Q: The target is a bacterial NIPSNAP domain-containing protein: MRDGIFLFLRAMQTLRMIIEMRTYKIKPGLRAEFLEIFESRSVPEHQKIGMKILGPFLSVEDAGTFFFMRAFPDLESRDPLKAQFYEGKLWKEELEQKLMPMIEKYDVVVVEADEDLGRWR

The starting binder is a nanobody: EVKLVESGGGLVQPGGSLRLSCAASGFSVSGWDMGWYRQTPGKQRDLVADIQFINITNYGDSVKGRFTISRDNTKNTVYLQMNSLKPEDTAVYYCARGDEGIPNRVNYWGQGTQVTVSS

Modelled complex:
Amino acid sequence: MRDGIFLFLRAMQTLRMIIEMRTYKIKPGLRAEFLEIFESRSVPEHQKIGMKILGPFLSVEDAGTFFFMRAFPDLESRDPLKAQFYEGKLWKEELEQKLMPMIEKYDVVVVEADEDLGRWR
Amino acid sequence: EVKLVESGGGLVQPGGSLRLSCAASGFSVSGWDMGWYRQTPGKQRDLVADIQFINITNYGDSVKGRFTISRDNTKNTVYLQMNSLKPEDTAVYYCARGDEGIPNRVNYWGQGTQVTVSS
Repeated sequence: MRDGIFLFLRAMQTLRMIIEMRTYKIKPGLRAEFLEIFESRSVPEHQKIGMKILGPFLSVEDAGTFFFMRAFPDLESRDPLKAQFYEGKLWKEELEQKLMPMIEKYDVVVVEADEDLGRWR
Repeated sequence: EVKLVESGGGLVQPGGSLRLSCAASGFSVSGWDMGWYRQTPGKQRDLVADIQFINITNYGDSVKGRFTISRDNTKNTVYLQMNSLKPEDTAVYYCARGDEGIPNRVNYWGQGTQVTVSS
């Protein structure tokens, strides 16, 4: 039988989150412009909704590629929080038309990790 | 409640065309990966086409050049335009909403619409 106090302390000490590890390839010459909009408009809106961001991280091998992480409290919260962003006014009226044409491709891997992984924004 | 309703299936002669529609409710199609799958009896559902939320499209090898997936965000509807139909395209076609970032995971399915290509 495991100690109830030990299991309780582990639960309180190891808060888990769900992280989308996202890699974007941006069309030639557009990465800096993409990141300006990402930093100034997209990241603050994510923060208001309750999604945390770590990054961006720029590829040293490819001038068009960058990486970032988007975190959620749990797997169940991903759909509602993403819906608030993608069905929101900023996305529909501004970000979709500006950002989507710059993206050549992207990849997402969804993982579980500890909350203290890094300096979340 | 997420709901997907397919329509536009039917009987068509080889070489003909059909357009399938998937009316979505409970979410906006513009924010999600959407796809069409097809299934013949006794087999698994096969990917026909998908459209990522960034509007990149992918197609199964057997339908490339003949089928086109698209979406209309104002009607909250996803389409599959099927041209140059062949008897081997006969199947039940399902609309699907995927889980972005978890490959091959479909979270929601429609009930399907039958497409029959026969002379």

With each chain numbered sequentially, not by an antibody scheme, where do they meet?

A: On helices and neighboring strands of the target. The binder's CDR1 reaches target D79 and E87, CDR2 covers target Y86, W91, M100 and Y106, and CDR3 forms salt bridges with target residues including R78 and D79. All structures and effects on binding here are computed, not measured.

Q: Does the D33L/G101K candidate bind less or more avidly than the start?

A: Less avidly, by prediction. Binder D33 originally hydrogen-bonds to target Y106, while G101 in CDR3 grazes the target's V108–V110 strand. The candidate cannot be placed reliably, so contacts do not explain the loss.

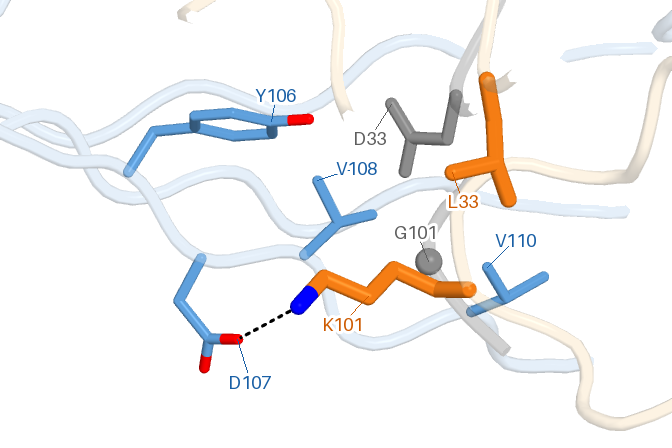
D33L/G101K near target Y106, V108 and V110, with old side chains gray, new ones orange and target residues blue. Dashes in these pictures mark polar contacts in a single prediction; the text counts only contacts that most of the models share.

Q: True or false: S28L/R97K costs some binding.

A: False; predicted binding is retained, and the start remains the working design. Leucine keeps the backbone hydrogen bond to target E87 and replaces serine's side-chain bond with packing. Lysine, positive like arginine, preserves the salt bridge to target D79.

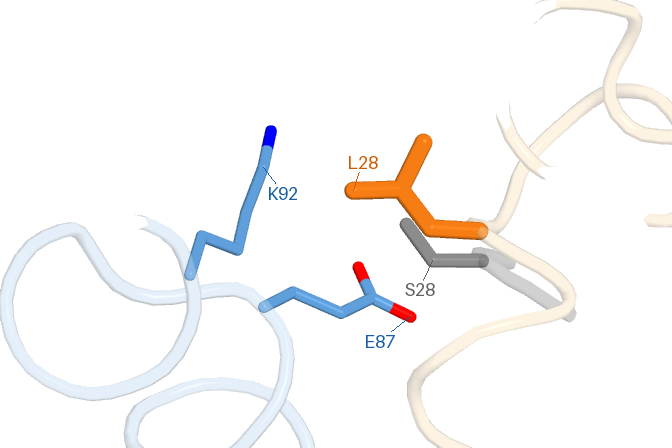
S28L beside target E87 and K92.

Q: Would I54F/G101I strengthen the grip?

A: No, it weakens the modelled grip. Binder I54 rests against target M100, I103, K105 and Y106. Both changes add bulk, so crowding is plausible, but there is no dependable pose to confirm it.

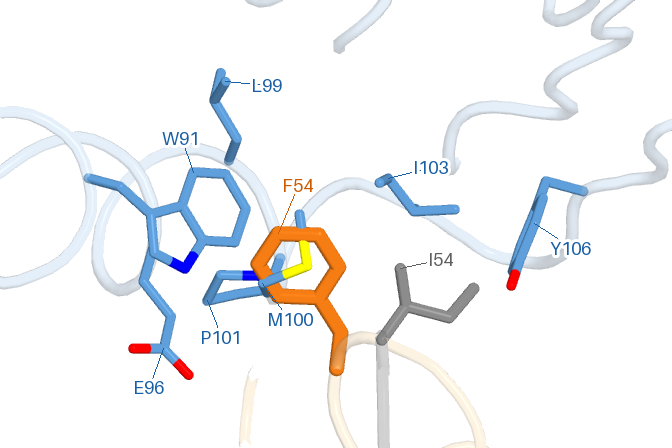
I54F laid onto the earlier design's pose, near target M100, I103 and Y106.

Q: Does D33L/Q52D bind less or more avidly?

A: Far more avidly, as computed, and it becomes the working design. Binder L33 gives up the hydrogen bond to target Y106 and has no steady partner, while D52 lies against that ring as glutamine did. Elsewhere, binder R105 gains packing with target L75, and binder Y108 bonds to target D79. Moving the negative charge may help the loops settle, but neither change is tested alone.

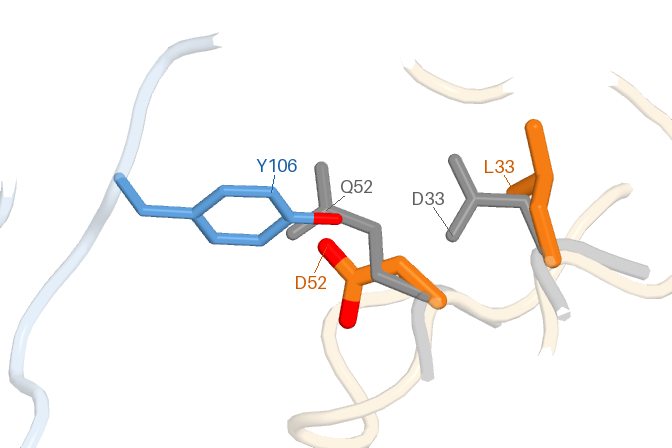
D33L/Q52D around target Y106.

Q: True or false: D52I costs some binding.

A: True, predicted binding is lost. Isoleucine still touches target Y106, but binder I54 no longer does. A branched, nonpolar side chain here may shift CDR2.

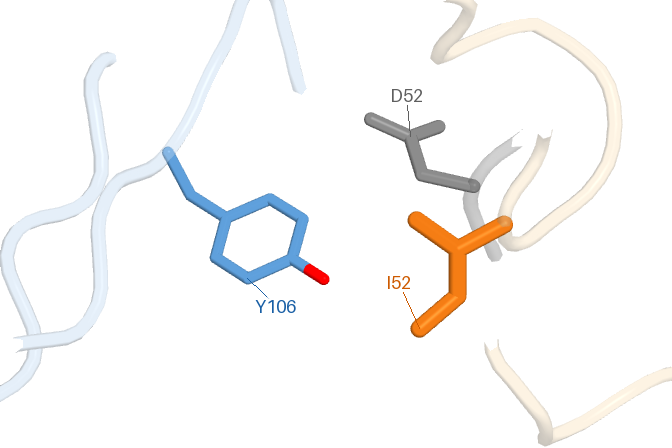
D52I beside target Y106.

Q: Would I54L/D99W tighten the hold?

A: No, the expected hold is much weaker. Tryptophan cannot reproduce binder D99's salt bridge to target R78. That is a plausible cause, though the changes come together and the candidate's placement is uncertain.

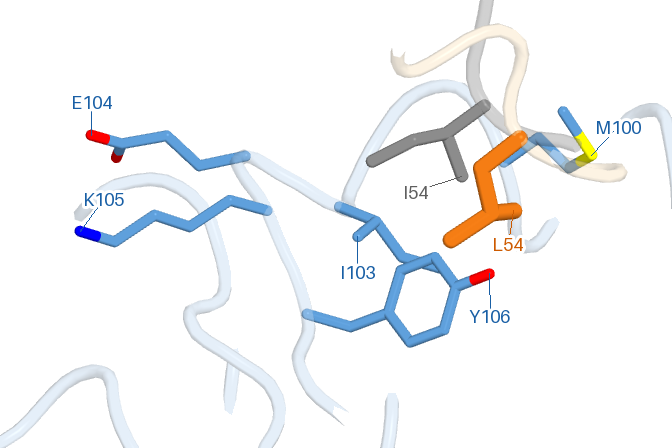
I54L near target M100, I103, K105 and Y106.

Q: Is F27R/I54L less or more avid than the working design?

A: Less avid, in the prediction. Binder F27 only brushes target E87, whereas arginine forms salt bridges with target D79 and E87, and binder L54 adds target M100. However, binder S28 and W32 lose hydrogen bonds to E87, suggesting that arginine displaces useful partners.

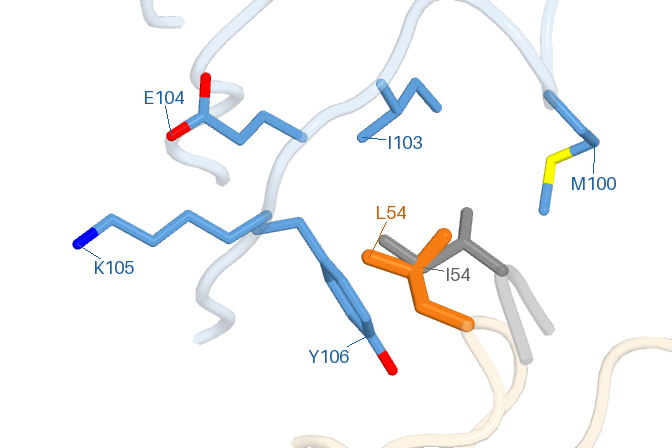
I54L with target M100 and I103 through Y106.

Q: True or false: W32Y/G101F sacrifices binding.

A: True, and the computed loss is large. Binder W32 spans target D79, K82 and A83 and hydrogen-bonds to E87. A smaller ring there or bulk at binder position 101 could be responsible; no trustworthy pose emerges to tell.

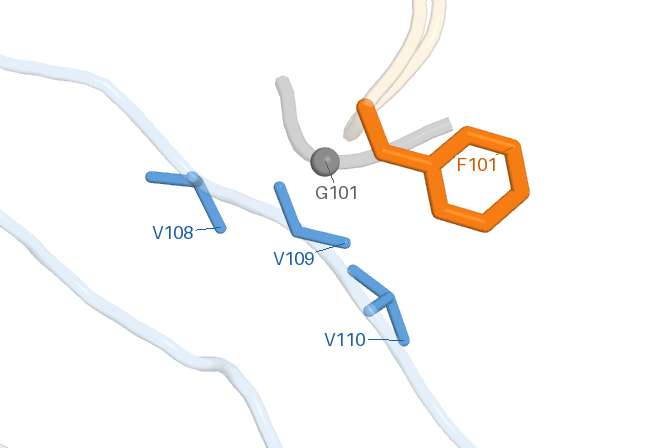
G101F beside target V108, V109 and V110.

Q: Would G31S strengthen the grip?

A: Yes, it greatly strengthens predicted binding and is carried forward. Glycine in CDR1 merely skims target Y86, while serine offers a small hydroxyl group and hydrogen-bonds to target W91. Binder D52 also gains a bond to target Y106, so the benefit may extend across loops.

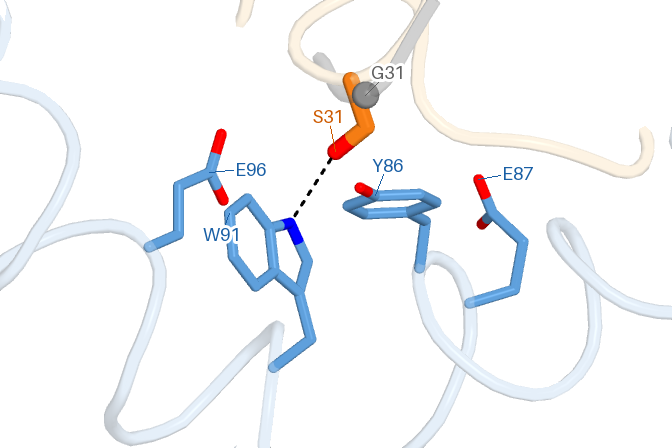
G31S among target Y86, E87, W91 and E96.

Q: Does D52F/N107K bind less or more avidly?

A: Far less avidly, as modelled. Phenylalanine still meets target Y106 but lacks aspartate's hydrogen bond. Lysine, despite its complementary charge, loses most of asparagine's contact with target D79, and binder R105 ends up near the similarly positive target R78.

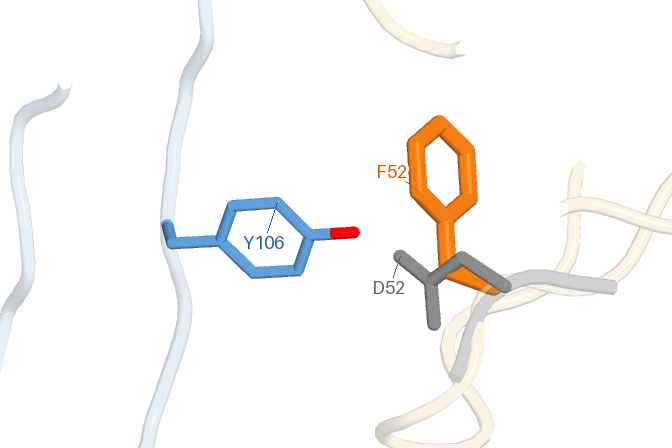
D52F beside target Y106.

Q: True or false: I54L alone costs binding.

A: False; predicted binding holds, and the working design keeps I54. Leucine adds contact with target M100, while binder D52 and E100 lose contacts with target Y106. The effects may cancel.

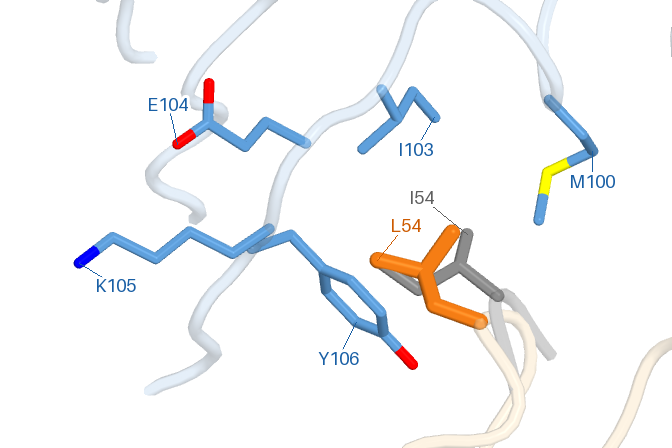
I54L alongside target M100, I103, K105 and Y106.

Q: Would S28R/W32F improve the hold?

A: No, the computed hold weakens. Arginine gains a salt bridge to target E96 but sits near the positive target K92. Phenylalanine, lacking tryptophan's breadth and ring NH, retains only the contact with target A83. Binder S30 and S31 also lose their bonds to target E96 and W91.

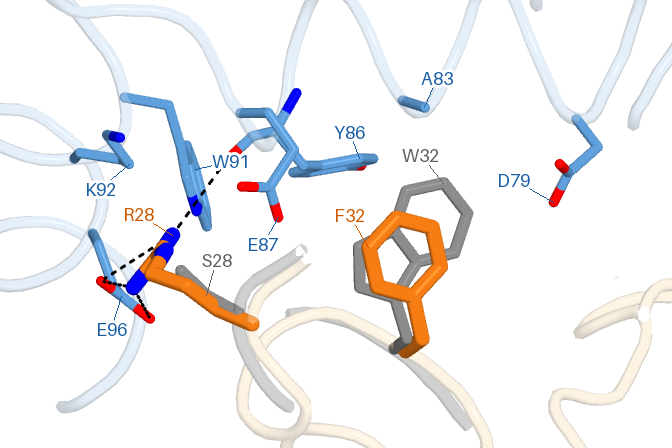
S28R/W32F near target D79, A83, E87, K92 and E96.

Q: Is S31L less or more avid?

A: Less avid, by prediction. Leucine lies against target Y86 and W91 but forfeits the hydrogen bond to W91, and binder S30 loses its bond to target E96. Nonpolar contact seems a poor substitute here.

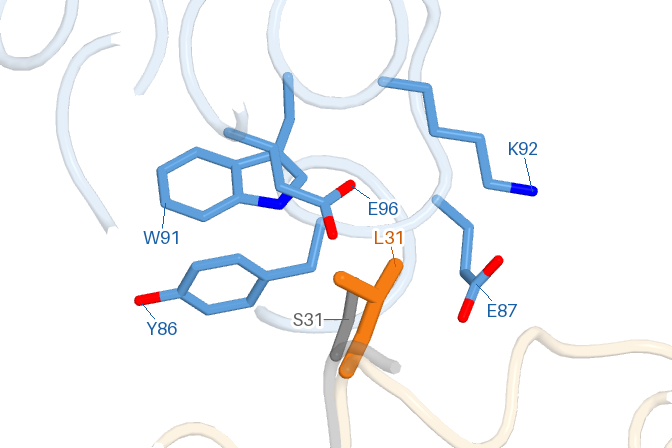
S31L among target Y86, W91 and E96.

Q: True or false: G101A gives up binding.

A: False; modelled binding is about equal, and glycine stays. Alanine's methyl fits against target V108, perhaps offsetting the lost hydrogen bond between binder E100 and target Y106.

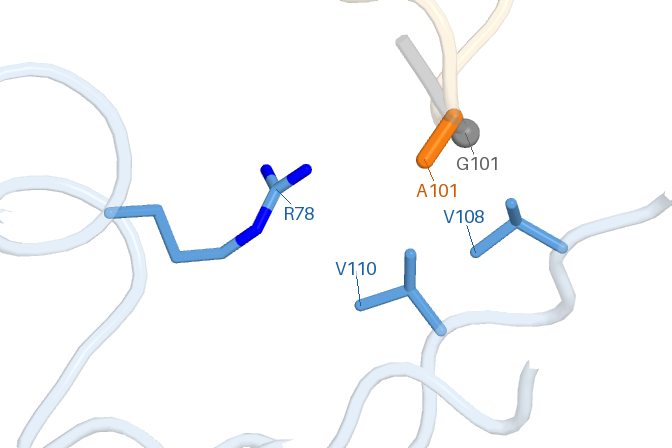
G101A near target R78, V108 and V110.

Q: Would S30Y/W32H strengthen the grip?

A: No, the predicted grip is far weaker. Tyrosine drops serine's hydrogen bond to target E96. Histidine keeps the bond to target E87 and contact with A83, but no longer covers D79 or K82. Binder S31's bond to target W91 disappears too.

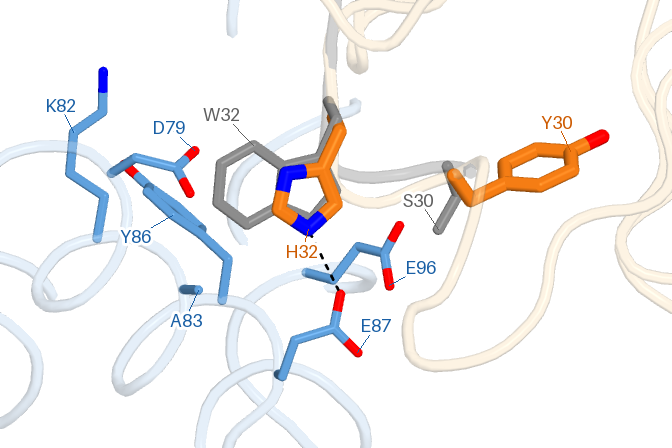
S30Y/W32H near target D79, K82, A83, E87 and E96.

Q: Does S28R/G101L bind less or more avidly?

A: Much less avidly, as computed. Arginine trades a hydrogen bond to target K92 for packing there and a salt bridge to target E96, while leucine settles against target V108 and V110. These seemingly favorable contacts do not explain the drop.

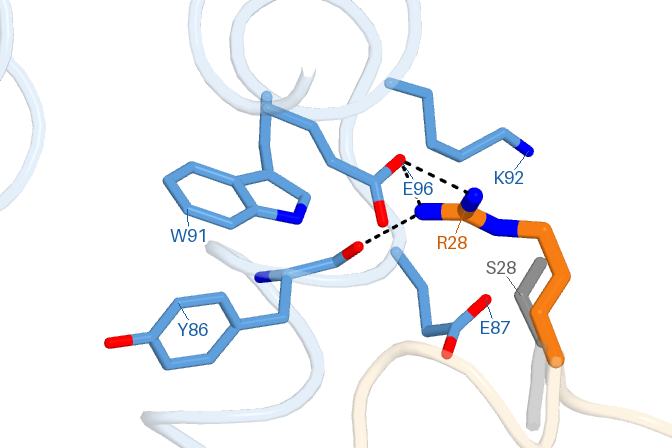
S28R among target E87, K92 and E96.

Q: True or false: F53R/I56S costs some binding.

A: False; it gains predicted binding, and both changes join the working design. Arginine keeps phenylalanine's packing with target M100 and Y106, adds Y86, and hydrogen-bonds to Y24 and Y106. Its long stem and polar tip appear to suit these tyrosines despite the nearby positive target R22. Binder position 56 contributes little contact before or after, though its effect is not isolated.

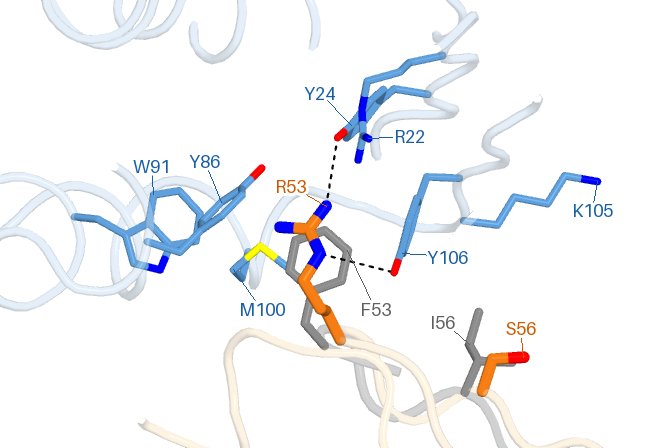
F53R/I56S near target R22, Y24, Y86, M100 and Y106.

Q: Would S30Y/R53I tighten the hold?

A: No, the expected hold loosens. Isoleucine still touches target M100 and Y106 but loses arginine's hydrogen bonds, and binder Y30 again lacks serine's bond to target E96. Either loss could matter.

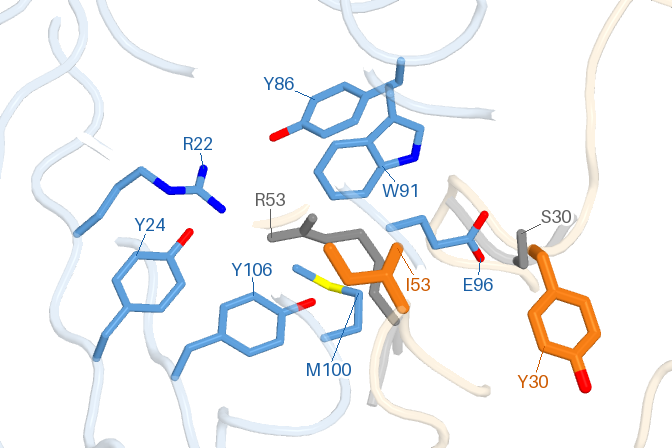
S30Y/R53I near target Y24, E96, M100 and Y106.

Q: Is R105G/Y108F less or more avid?

A: About equally avid in the prediction, so neither change is kept. Glycine removes arginine's packing with target L75, and either ring at binder position 108 scarcely reaches target D79. These contacts look dispensable.

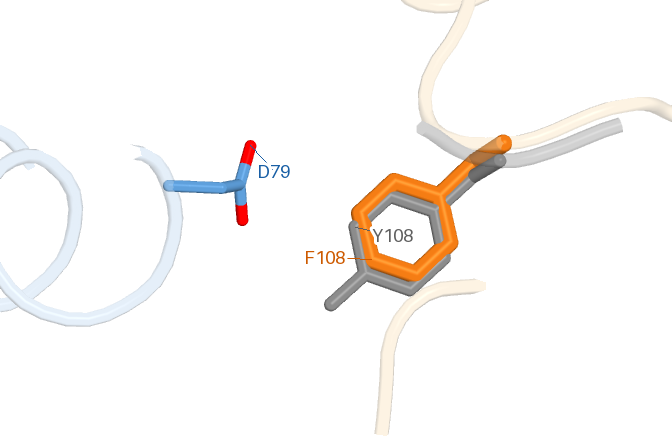
Y108F beside target D79.

Q: Which candidate comes out best overall?

A: The one carrying G31S/D33L/Q52D/F53R/I56S, with a confidently modelled interface and far better predicted binding than the start: EVKLVESGGGLVQPGGSLRLSCAASGFSVSSWLMGWYRQTPGKQRDLVADIDRINSTNYGDSVKGRFTISRDNTKNTVYLQMNSLKPEDTAVYYCARGDEGIPNRVNYWGQGTQVTVSS

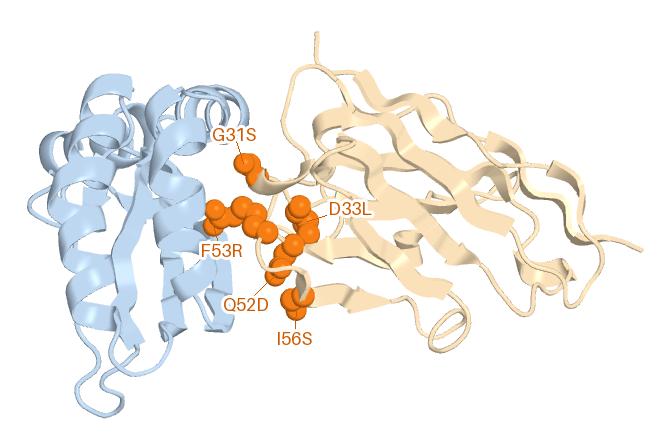
The final complex, with the target pale blue, the binder pale orange and side chains that differ from the start as orange spheres.

Q: What does this target want from a binder?

A: In CDR1, the predictions favor small hydrogen-bonding residues, S30 and S31, facing target E96 and W91, with binder W32 spread along the helix and bonded to target E87. In CDR2, they favor D52 beside target Y106, in combination with binder L33; arginine at 53 among the target's tyrosines; and isoleucine or leucine at 54. In CDR3, the best design keeps a positive residue at 97 for target D79, a negative one at 99 for target R78, and binder E100 against target Y106 and V108.

They disfavor large nonpolar residues at binder positions 31 and 52. Smaller rings at 32, tyrosine at 30, arginine at 27 or 28 and side chains much larger than alanine at 101 also look best avoided, although that evidence comes only from paired changes.